# Editing a minibinder against a Caenorhabditis globin protein

The target is a GLOBIN domain-containing protein from Caenorhabditis, possibly just one domain of it.

Target sequence: MIQKSLQDFLTVPKTEEKIRQLVALATEVPLKDVGITFSWKEVLDEQQQEEFNIFIANVLTSYFKVNTKPCDIEELEYFWEIVNRITCNH

Starting binder sequence: SDEKLREVIENLAEGVIEGDKEAREEALRVYREMLEKGEVGQEIDLIIFWESVKEAARRKGIESKREKFKIANAAWRKMQRVIEEVNQ

Predicted structure:
Amino acid sequence: MIQKSLQDFLTVPKTEEKIRQLVALATEVPLKDVGITFSWKEVLDEQQQEEFNIFIANVLTSYFKVNTKPCDIEELEYFWEIVNRITCNH
Amino acid sequence: SDEKLREVIENLAEGVIEGDKEAREEALRVYREMLEKGEVGQEIDLIIFWESVKEAARRKGIESKREKFKIANAAWRKMQRVIEEVNQ
Repeated sequence: MIQKSLQDFLTVPKTEEKIRQLVALATEVPLKDVGITFSWKEVLDEQQQEEFNIFIANVLTSYFKVNTKPCDIEELEYFWEIVNRITCNH
Repeated sequence: SDEKLREVIENLAEGVIEGDKEAREEALRVYREMLEKGEVGQEIDLIIFWESVKEAARRKGIESKREKFKIANAAWRKMQRVIEEVNQ
């Protein structure tokens, strides 16, 4: 019973942690720097952002099953917004 | 195994980099066989995927983040299509 409650709470953190690892790898920043207010727009130039948006949209759509277009990612600023799109629209 | 999956993605990514259709199709054929045999899951391991693309890029002298993203996007789409085909 306590074990089951902890697993329920860990479901969202495991999703967040997985996408945090991906974003850190893709933007080439240390994992510890990808906090809730991390902005990939501060570390990627405009052309890099275009491709990042495509990649994240593809992952959200095919891996997390959240229908996402690159323009949906372009509208976002912070890491927590990507996580929120996964957890609130799934 | 993780090692086989890395090799397949690296080979696919190298085929994307070089514009080598035969190499891409061979990598995808191997990936399809692994999926059909249950040797890999239908959810692509995101970390293995990105690490494998970066290694292929490194081997081919690609340092540009933009180019690495373009390679990753192409490889991802091709692998997802194989998954869709296996599930038809």

Every structure and every effect on binding described here comes from computation, not from an experiment.

## 1. Positions 47 and 70

What's the binding outcome of changing the binder's I to P at position 47 and K to M at position 70?

Prediction: A large reduction from the reference, meaning the best design so far, here the starting binder.

Originally, I47 in helix 3 rests against target Q21 and L25, and K70 in helix 4 against target E51. The mutant has no reliable pose. Proline may disrupt the helix, though either edit could be responsible. Both are dropped.

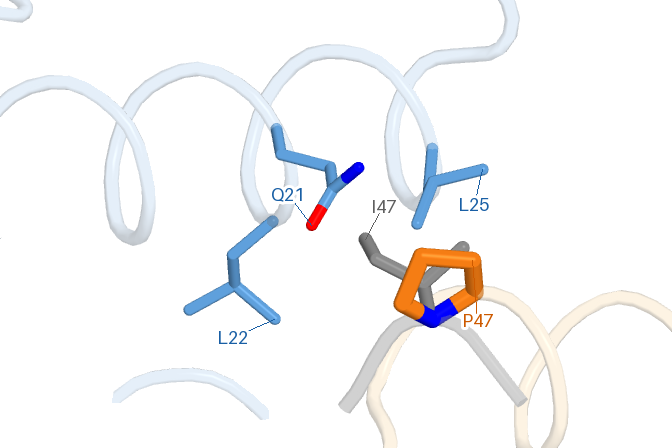
I to P at position 47 near target Q21, L22 and L25, with the old side chain gray, the new one orange and target residues blue. Here and below, any dashes link polar atoms that lie close in one sampled model; the text counts only contacts that most of the models share.

## 2. Positions 54 and 66

With K to Q at position 54 and R to Y at position 66, is the mutant a stronger or weaker binder than the reference?

Prediction: Stronger.

In helix 3, K54 only grazes target L25 and E28, whereas Q54 hydrogen-bonds to the L25 backbone. In helix 4, Y66 keeps arginine's contact with target Q47 and adds E51, plausibly by offering a broad, flat ring. Binder K65 loses its hydrogen bond to the target's T27 backbone. The edits share the credit and form the new reference.

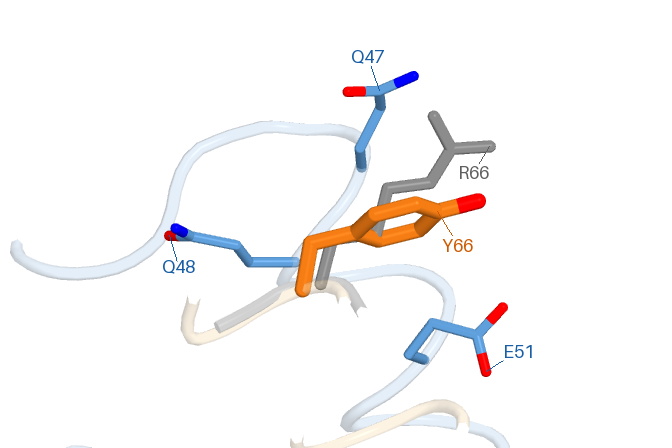
R to Y at position 66, with target Q47, Q48 and E51.

## 3. Positions 46 and 68

Is binding gained or reduced with L to Q at position 46 and K to Q at position 68?

Prediction: Greatly reduced.

Binder L46, in helix 3, sits against a mostly hydrophobic target patch of K18, L22, V59, Y63 and F64. Binder K68 forms a salt bridge with target E28. The edits put a polar amide at that patch and remove the bridge's positive charge, and no dependable pose emerges. Neither is kept.

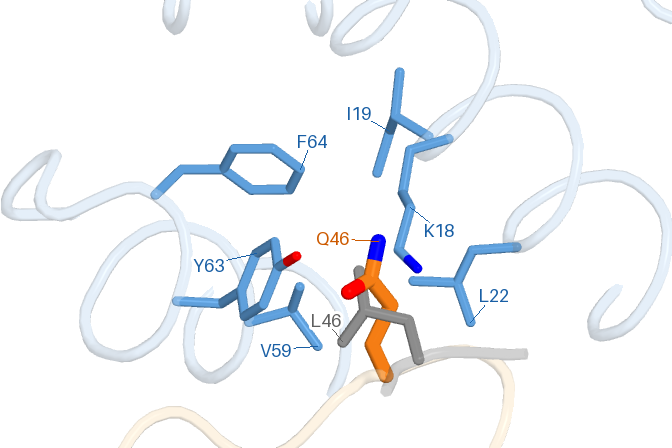
L to Q at position 46, with target K18, I19, L22, V59, Y63 and F64.

## 4. Positions 54 and 69

What happens to binding with Q to R at position 54 and F to Q at position 69?

Prediction: A large reduction.

R54 loses the hydrogen bond to the target's L25 backbone. In helix 4, F69 lies against target A26, L44, E51 and F52, while Q69 keeps E51 and hydrogen-bonds to the A26 backbone. That bond may be poor compensation for the lost hydrophobic contact, although the edits aren't tested separately. The reference stays.

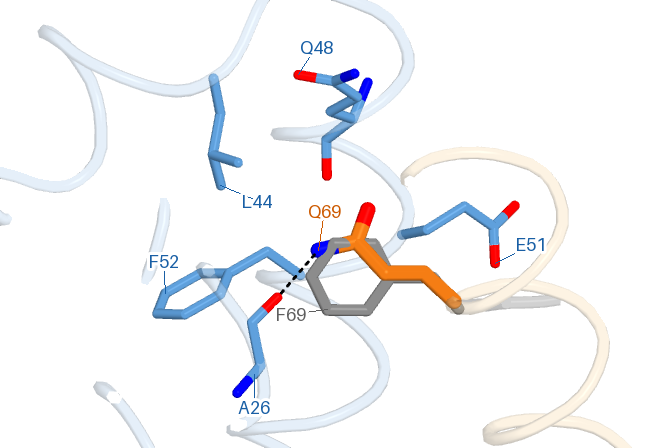
F to Q at position 69, with target A26, L44, Q48, E51 and F52.

## 5. Position 49

Does F to Y at position 49 make a stronger or weaker binder than the reference?

Prediction: Weaker.

Either ring, projecting from helix 3, meets target F55, but binder W76 loses touch with target Y63. The added hydroxyl may be awkward in these nonpolar surroundings, though the contacts give no clear cause. F49 stays.

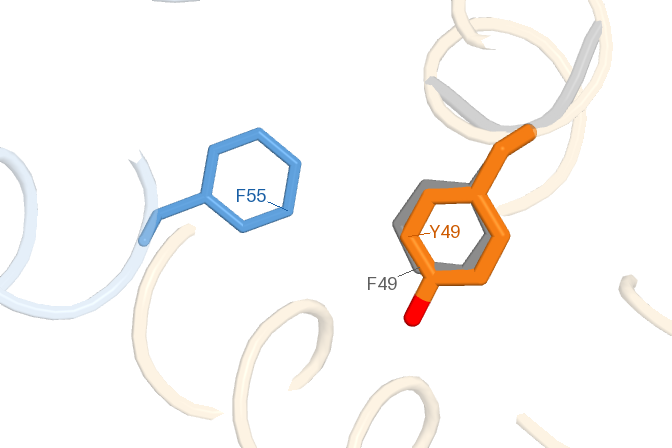
F to Y at position 49, with target F55.

## 6. Position 46

Is binding gained or reduced with L to M at position 46?

Prediction: Neither; it's essentially unchanged.

Methionine reaches the same target residues as leucine: K18, L22, V59, Y63 and F64. This suggests the patch accepts another hydrophobic side chain of similar size. Binder W76 again leaves target Y63, so that loss alone probably doesn't explain the previous mutant. The reference keeps L46.

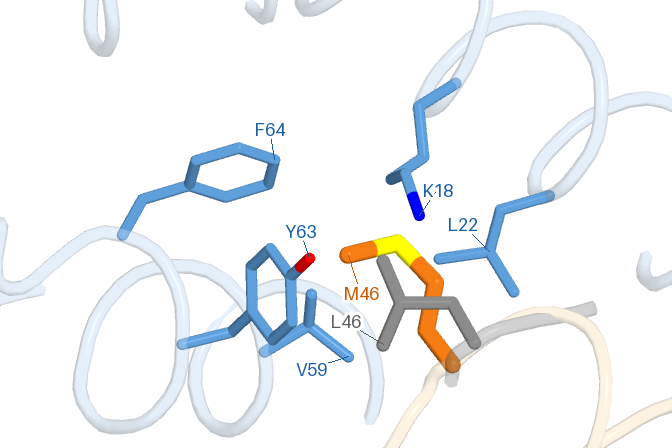
L to M at position 46, with target K18, L22, V59, Y63 and F64.

## 7. Positions 66 and 76

What's the binding outcome of Y to R at position 66 and W to H at position 76?

Prediction: A large reduction.

R66 gives up target E51. In helix 4, W76 touches target F55, V59 and Y63 and hydrogen-bonds to S62, while the smaller, more polar H76 retains only F55 and Y63. Binder L46 also loses target K18, Y63 and F64. Thinner contact in several places may explain the result, and both edits are discarded.

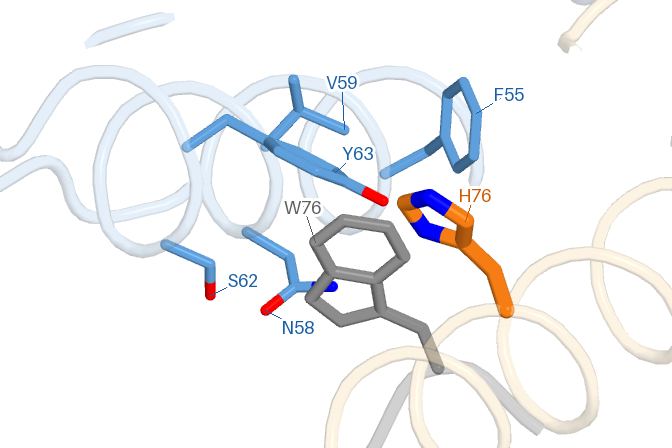
W to H at position 76, with target F55, N58, V59, S62 and Y63.

## 8. Positions 43 and 47

Is the mutant with E to R at position 43 and I to P at position 47 stronger or weaker than the reference?

Prediction: Weaker.

R43, in a binder loop, keeps its contact with target Y63 and adds a hydrogen bond to that residue's backbone. But where I47 nestles against target Q21, L22 and L25, P47 hardly reaches the surface. Proline features in both setbacks at this position, making it the likelier culprit. Neither edit carries forward.

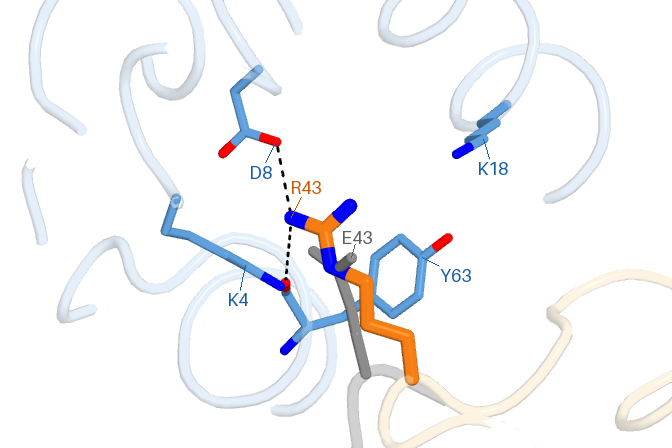
E to R at position 43, with target K4, D8, K18 and Y63.

## 9. Position 50

Is binding gained or reduced with W to Y at position 50?

Prediction: Gained, by a wide margin.

From helix 3, Y50 covers the same target residues as W50 (L22, L25, A26 and F55), though it drops the hydrogen bond to the L25 backbone. Elsewhere, binder K65 picks up target T27 and L44, and binder F69 picks up Q48. The smaller ring may let helix 4 settle closer. This mutant becomes the reference.

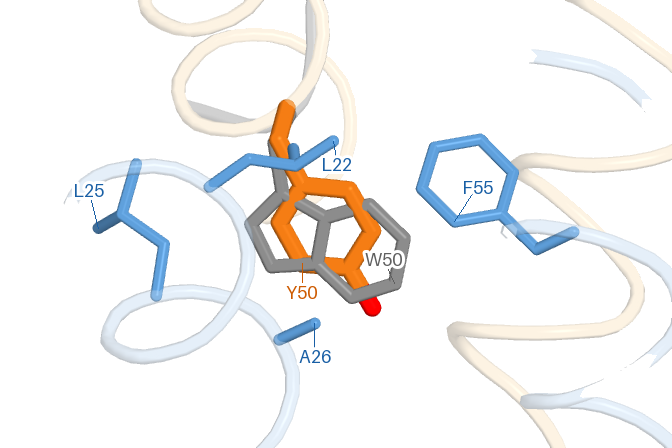
W to Y at position 50, with target L22, L25, A26 and F55.

## 10. Positions 66 and 76

How does binding respond to Y to R at position 66 and W to Y at position 76?

Prediction: A reduction.

Y66 spans target Q47, Q48 and E51, but R66 reaches only Q47. Y76 preserves the V59 contact and S62 hydrogen bond, trading target Y63 for F55 and N58. Binder K65 gains a salt bridge with target E28. Arginine's narrower coverage is a plausible but unisolated cause. The reference stands.

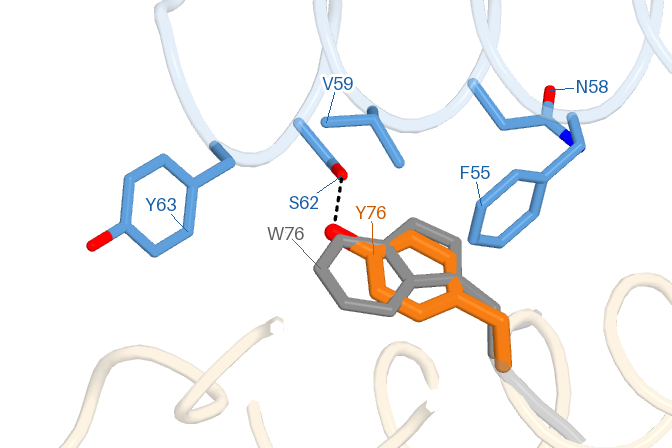
W to Y at position 76, with target F55, N58, V59, S62 and Y63.

## 11. Position 46

Is the mutant with L to N at position 46 a stronger or weaker binder than the reference?

Prediction: Much weaker.

N46 holds on to target L22 and V59 but loses K18, Y63 and F64, and binder Y50 loses target L22. Alongside the tolerated methionine and the poor showing of the glutamine-containing mutant, this suggests the patch needs a nonpolar partner. L46 remains.

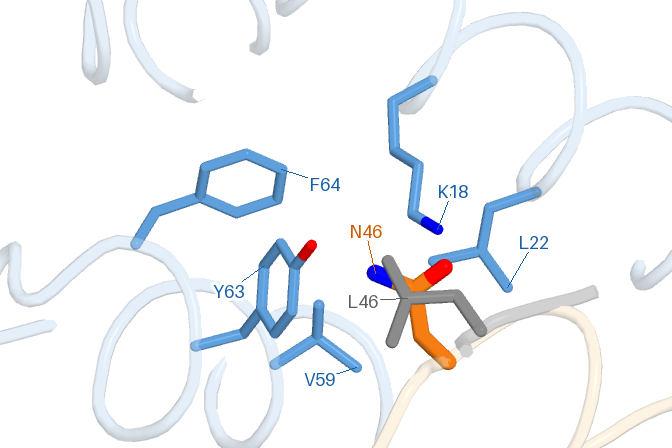
L to N at position 46, with target K18, L22, V59, Y63 and F64.

## 12. Position 45

Is binding gained or reduced with D to T at position 45?

Prediction: Sharply reduced.

D45, in the loop before helix 3, merely brushes target K18, and T45 makes no lasting contact. Binder L46 loses target K18, and I47 loses L22. So little direct contact hardly explains the effect. Aspartate may stabilize the start of the helix or attract the lysine's charge. It is retained.

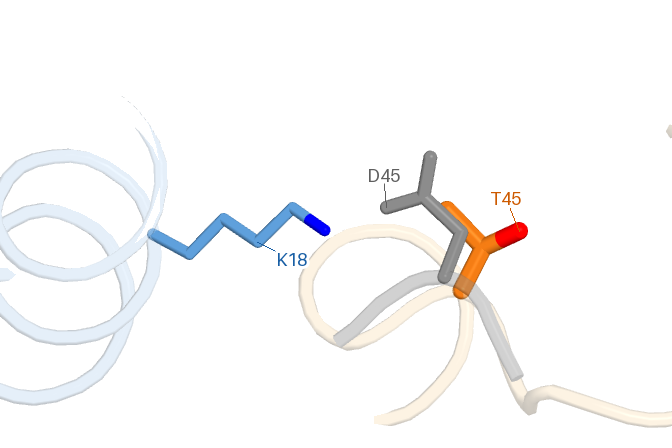
D to T at position 45, with target K18.

## 13. Positions 65 and 66

What's the binding outcome of K to H at position 65 and Y to T at position 66?

Prediction: A large reduction.

In helix 4, H65 gains a hydrogen bond to target E28 but loses T27. The short T66 keeps only target Q47, giving up Q48 and E51. Binder N73 also swaps its hydrogen bonds to target E51 for one to N58. Loosening around E51 may be the cost, and neither edit is adopted.

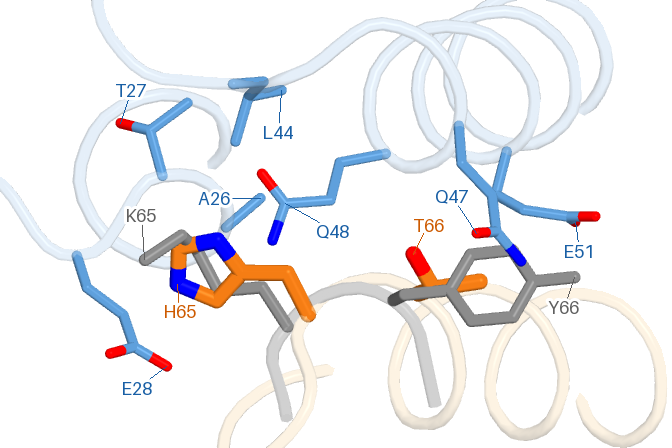
K to H at position 65 and Y to T at position 66, with target A26, T27, E28, L44, Q47, Q48 and E51.

## 14. Positions 43 and 51

With E to D at position 43 and E to P at position 51, is the binder stronger or weaker than the reference?

Prediction: Much weaker.

D43 still touches target Y63, and P51 still touches target L25. However, binder I47 loses target L22 and L25, and K65 loses T27. Proline lacks the backbone NH that a helix relies on, so it may distort helix 3, though D43 could contribute. Both edits are set aside.

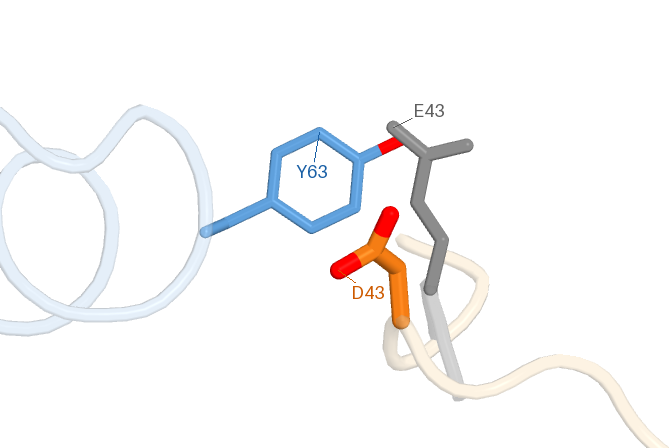
E to D at position 43, with target Y63.

## 15. Positions 69 and 76

Is binding gained or reduced with F to L at position 69 and W to M at position 76?

Prediction: Gained.

L69 keeps target E51 and F52 but releases A26, L44 and Q48. M76 rests on target F55, giving up V59, Y63 and the S62 hydrogen bond. Meanwhile, binder Q80 gains hydrogen bonds to target N58 and S62, and K65 to the V43 backbone. Smaller side chains that stay nonpolar may let helix 4 reseat. The pair enters the reference together.

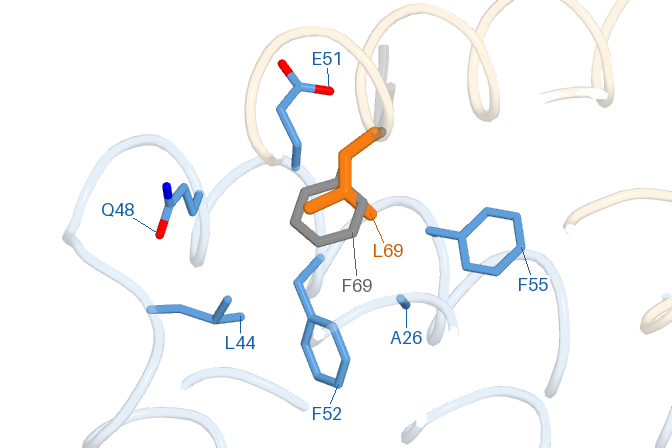
F to L at position 69, with target A26, L44, Q48, E51, F52 and F55.

## 16. Positions 73 and 80

What's the binding outcome of N to D at position 73 and Q to S at position 80?

Prediction: A large reduction.

In helix 4, N73 hydrogen-bonds to target E51 and the backbones of E51 and F55, and touches I54 and F55. D73 only skims N58, plausibly because it lacks the amide donor and repels E51. S80, perhaps too short, loses the bonds to target N58 and S62. Neither edit is kept.

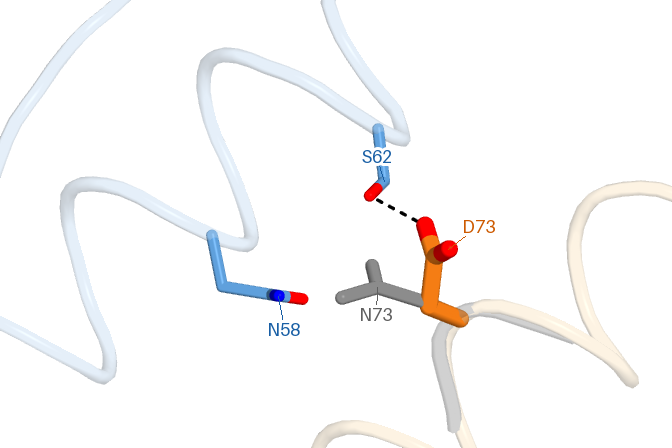
N to D at position 73, with target N58 and S62 and the old binder overlaid on the new pose.

## What this target wants

The best design overall is mutant 15, which carries Y50, Q54, Y66, L69 and M76. It is predicted to bind far better than the starting binder, with a confidently modelled interface.

Final binder sequence: SDEKLREVIENLAEGVIEGDKEAREEALRVYREMLEKGEVGQEIDLIIFYESVQEAARRKGIESKYEKLKIANAAMRKMQRVIEEVNQ

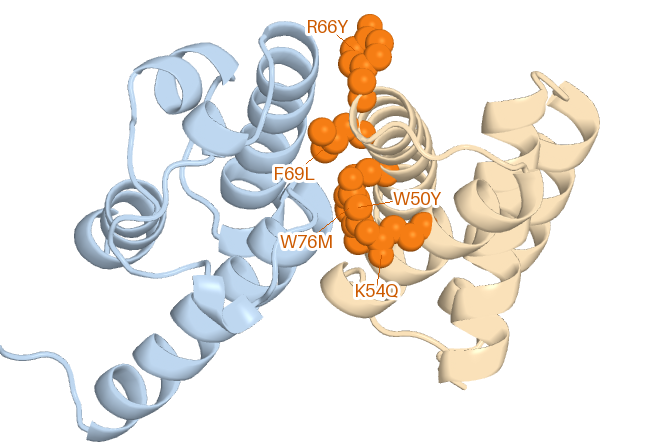
The final complex, with the target pale blue, the binder pale orange and side chains that differ from the start as orange spheres.

On binder helix 3, the predictions favor hydrophobic coverage of target L22, L25, F55, V59 and Y63: leucine or methionine at 46, isoleucine at 47, phenylalanine at 49 and tyrosine rather than tryptophan at 50. They also favor keeping D45 in the preceding loop.

On helix 4, they favor Y66 against target Q47, Q48 and E51, with moderately sized nonpolar side chains at 69 and 76 against target F52 and F55. Amides at 73 and 80, and at 54 on helix 3, supply hydrogen bonds, while K68 pairs with target E28. These preferences rest on paired edits, so they are less certain.

The predictions argue against proline in helix 3, polar residues at 46, a hydroxyl at 49, and replacing the amides at 73 and 80 together. An extra hydrogen bond does not make up for lost packing in these mutants, and a bigger hydrophobic side chain is not always the favored one.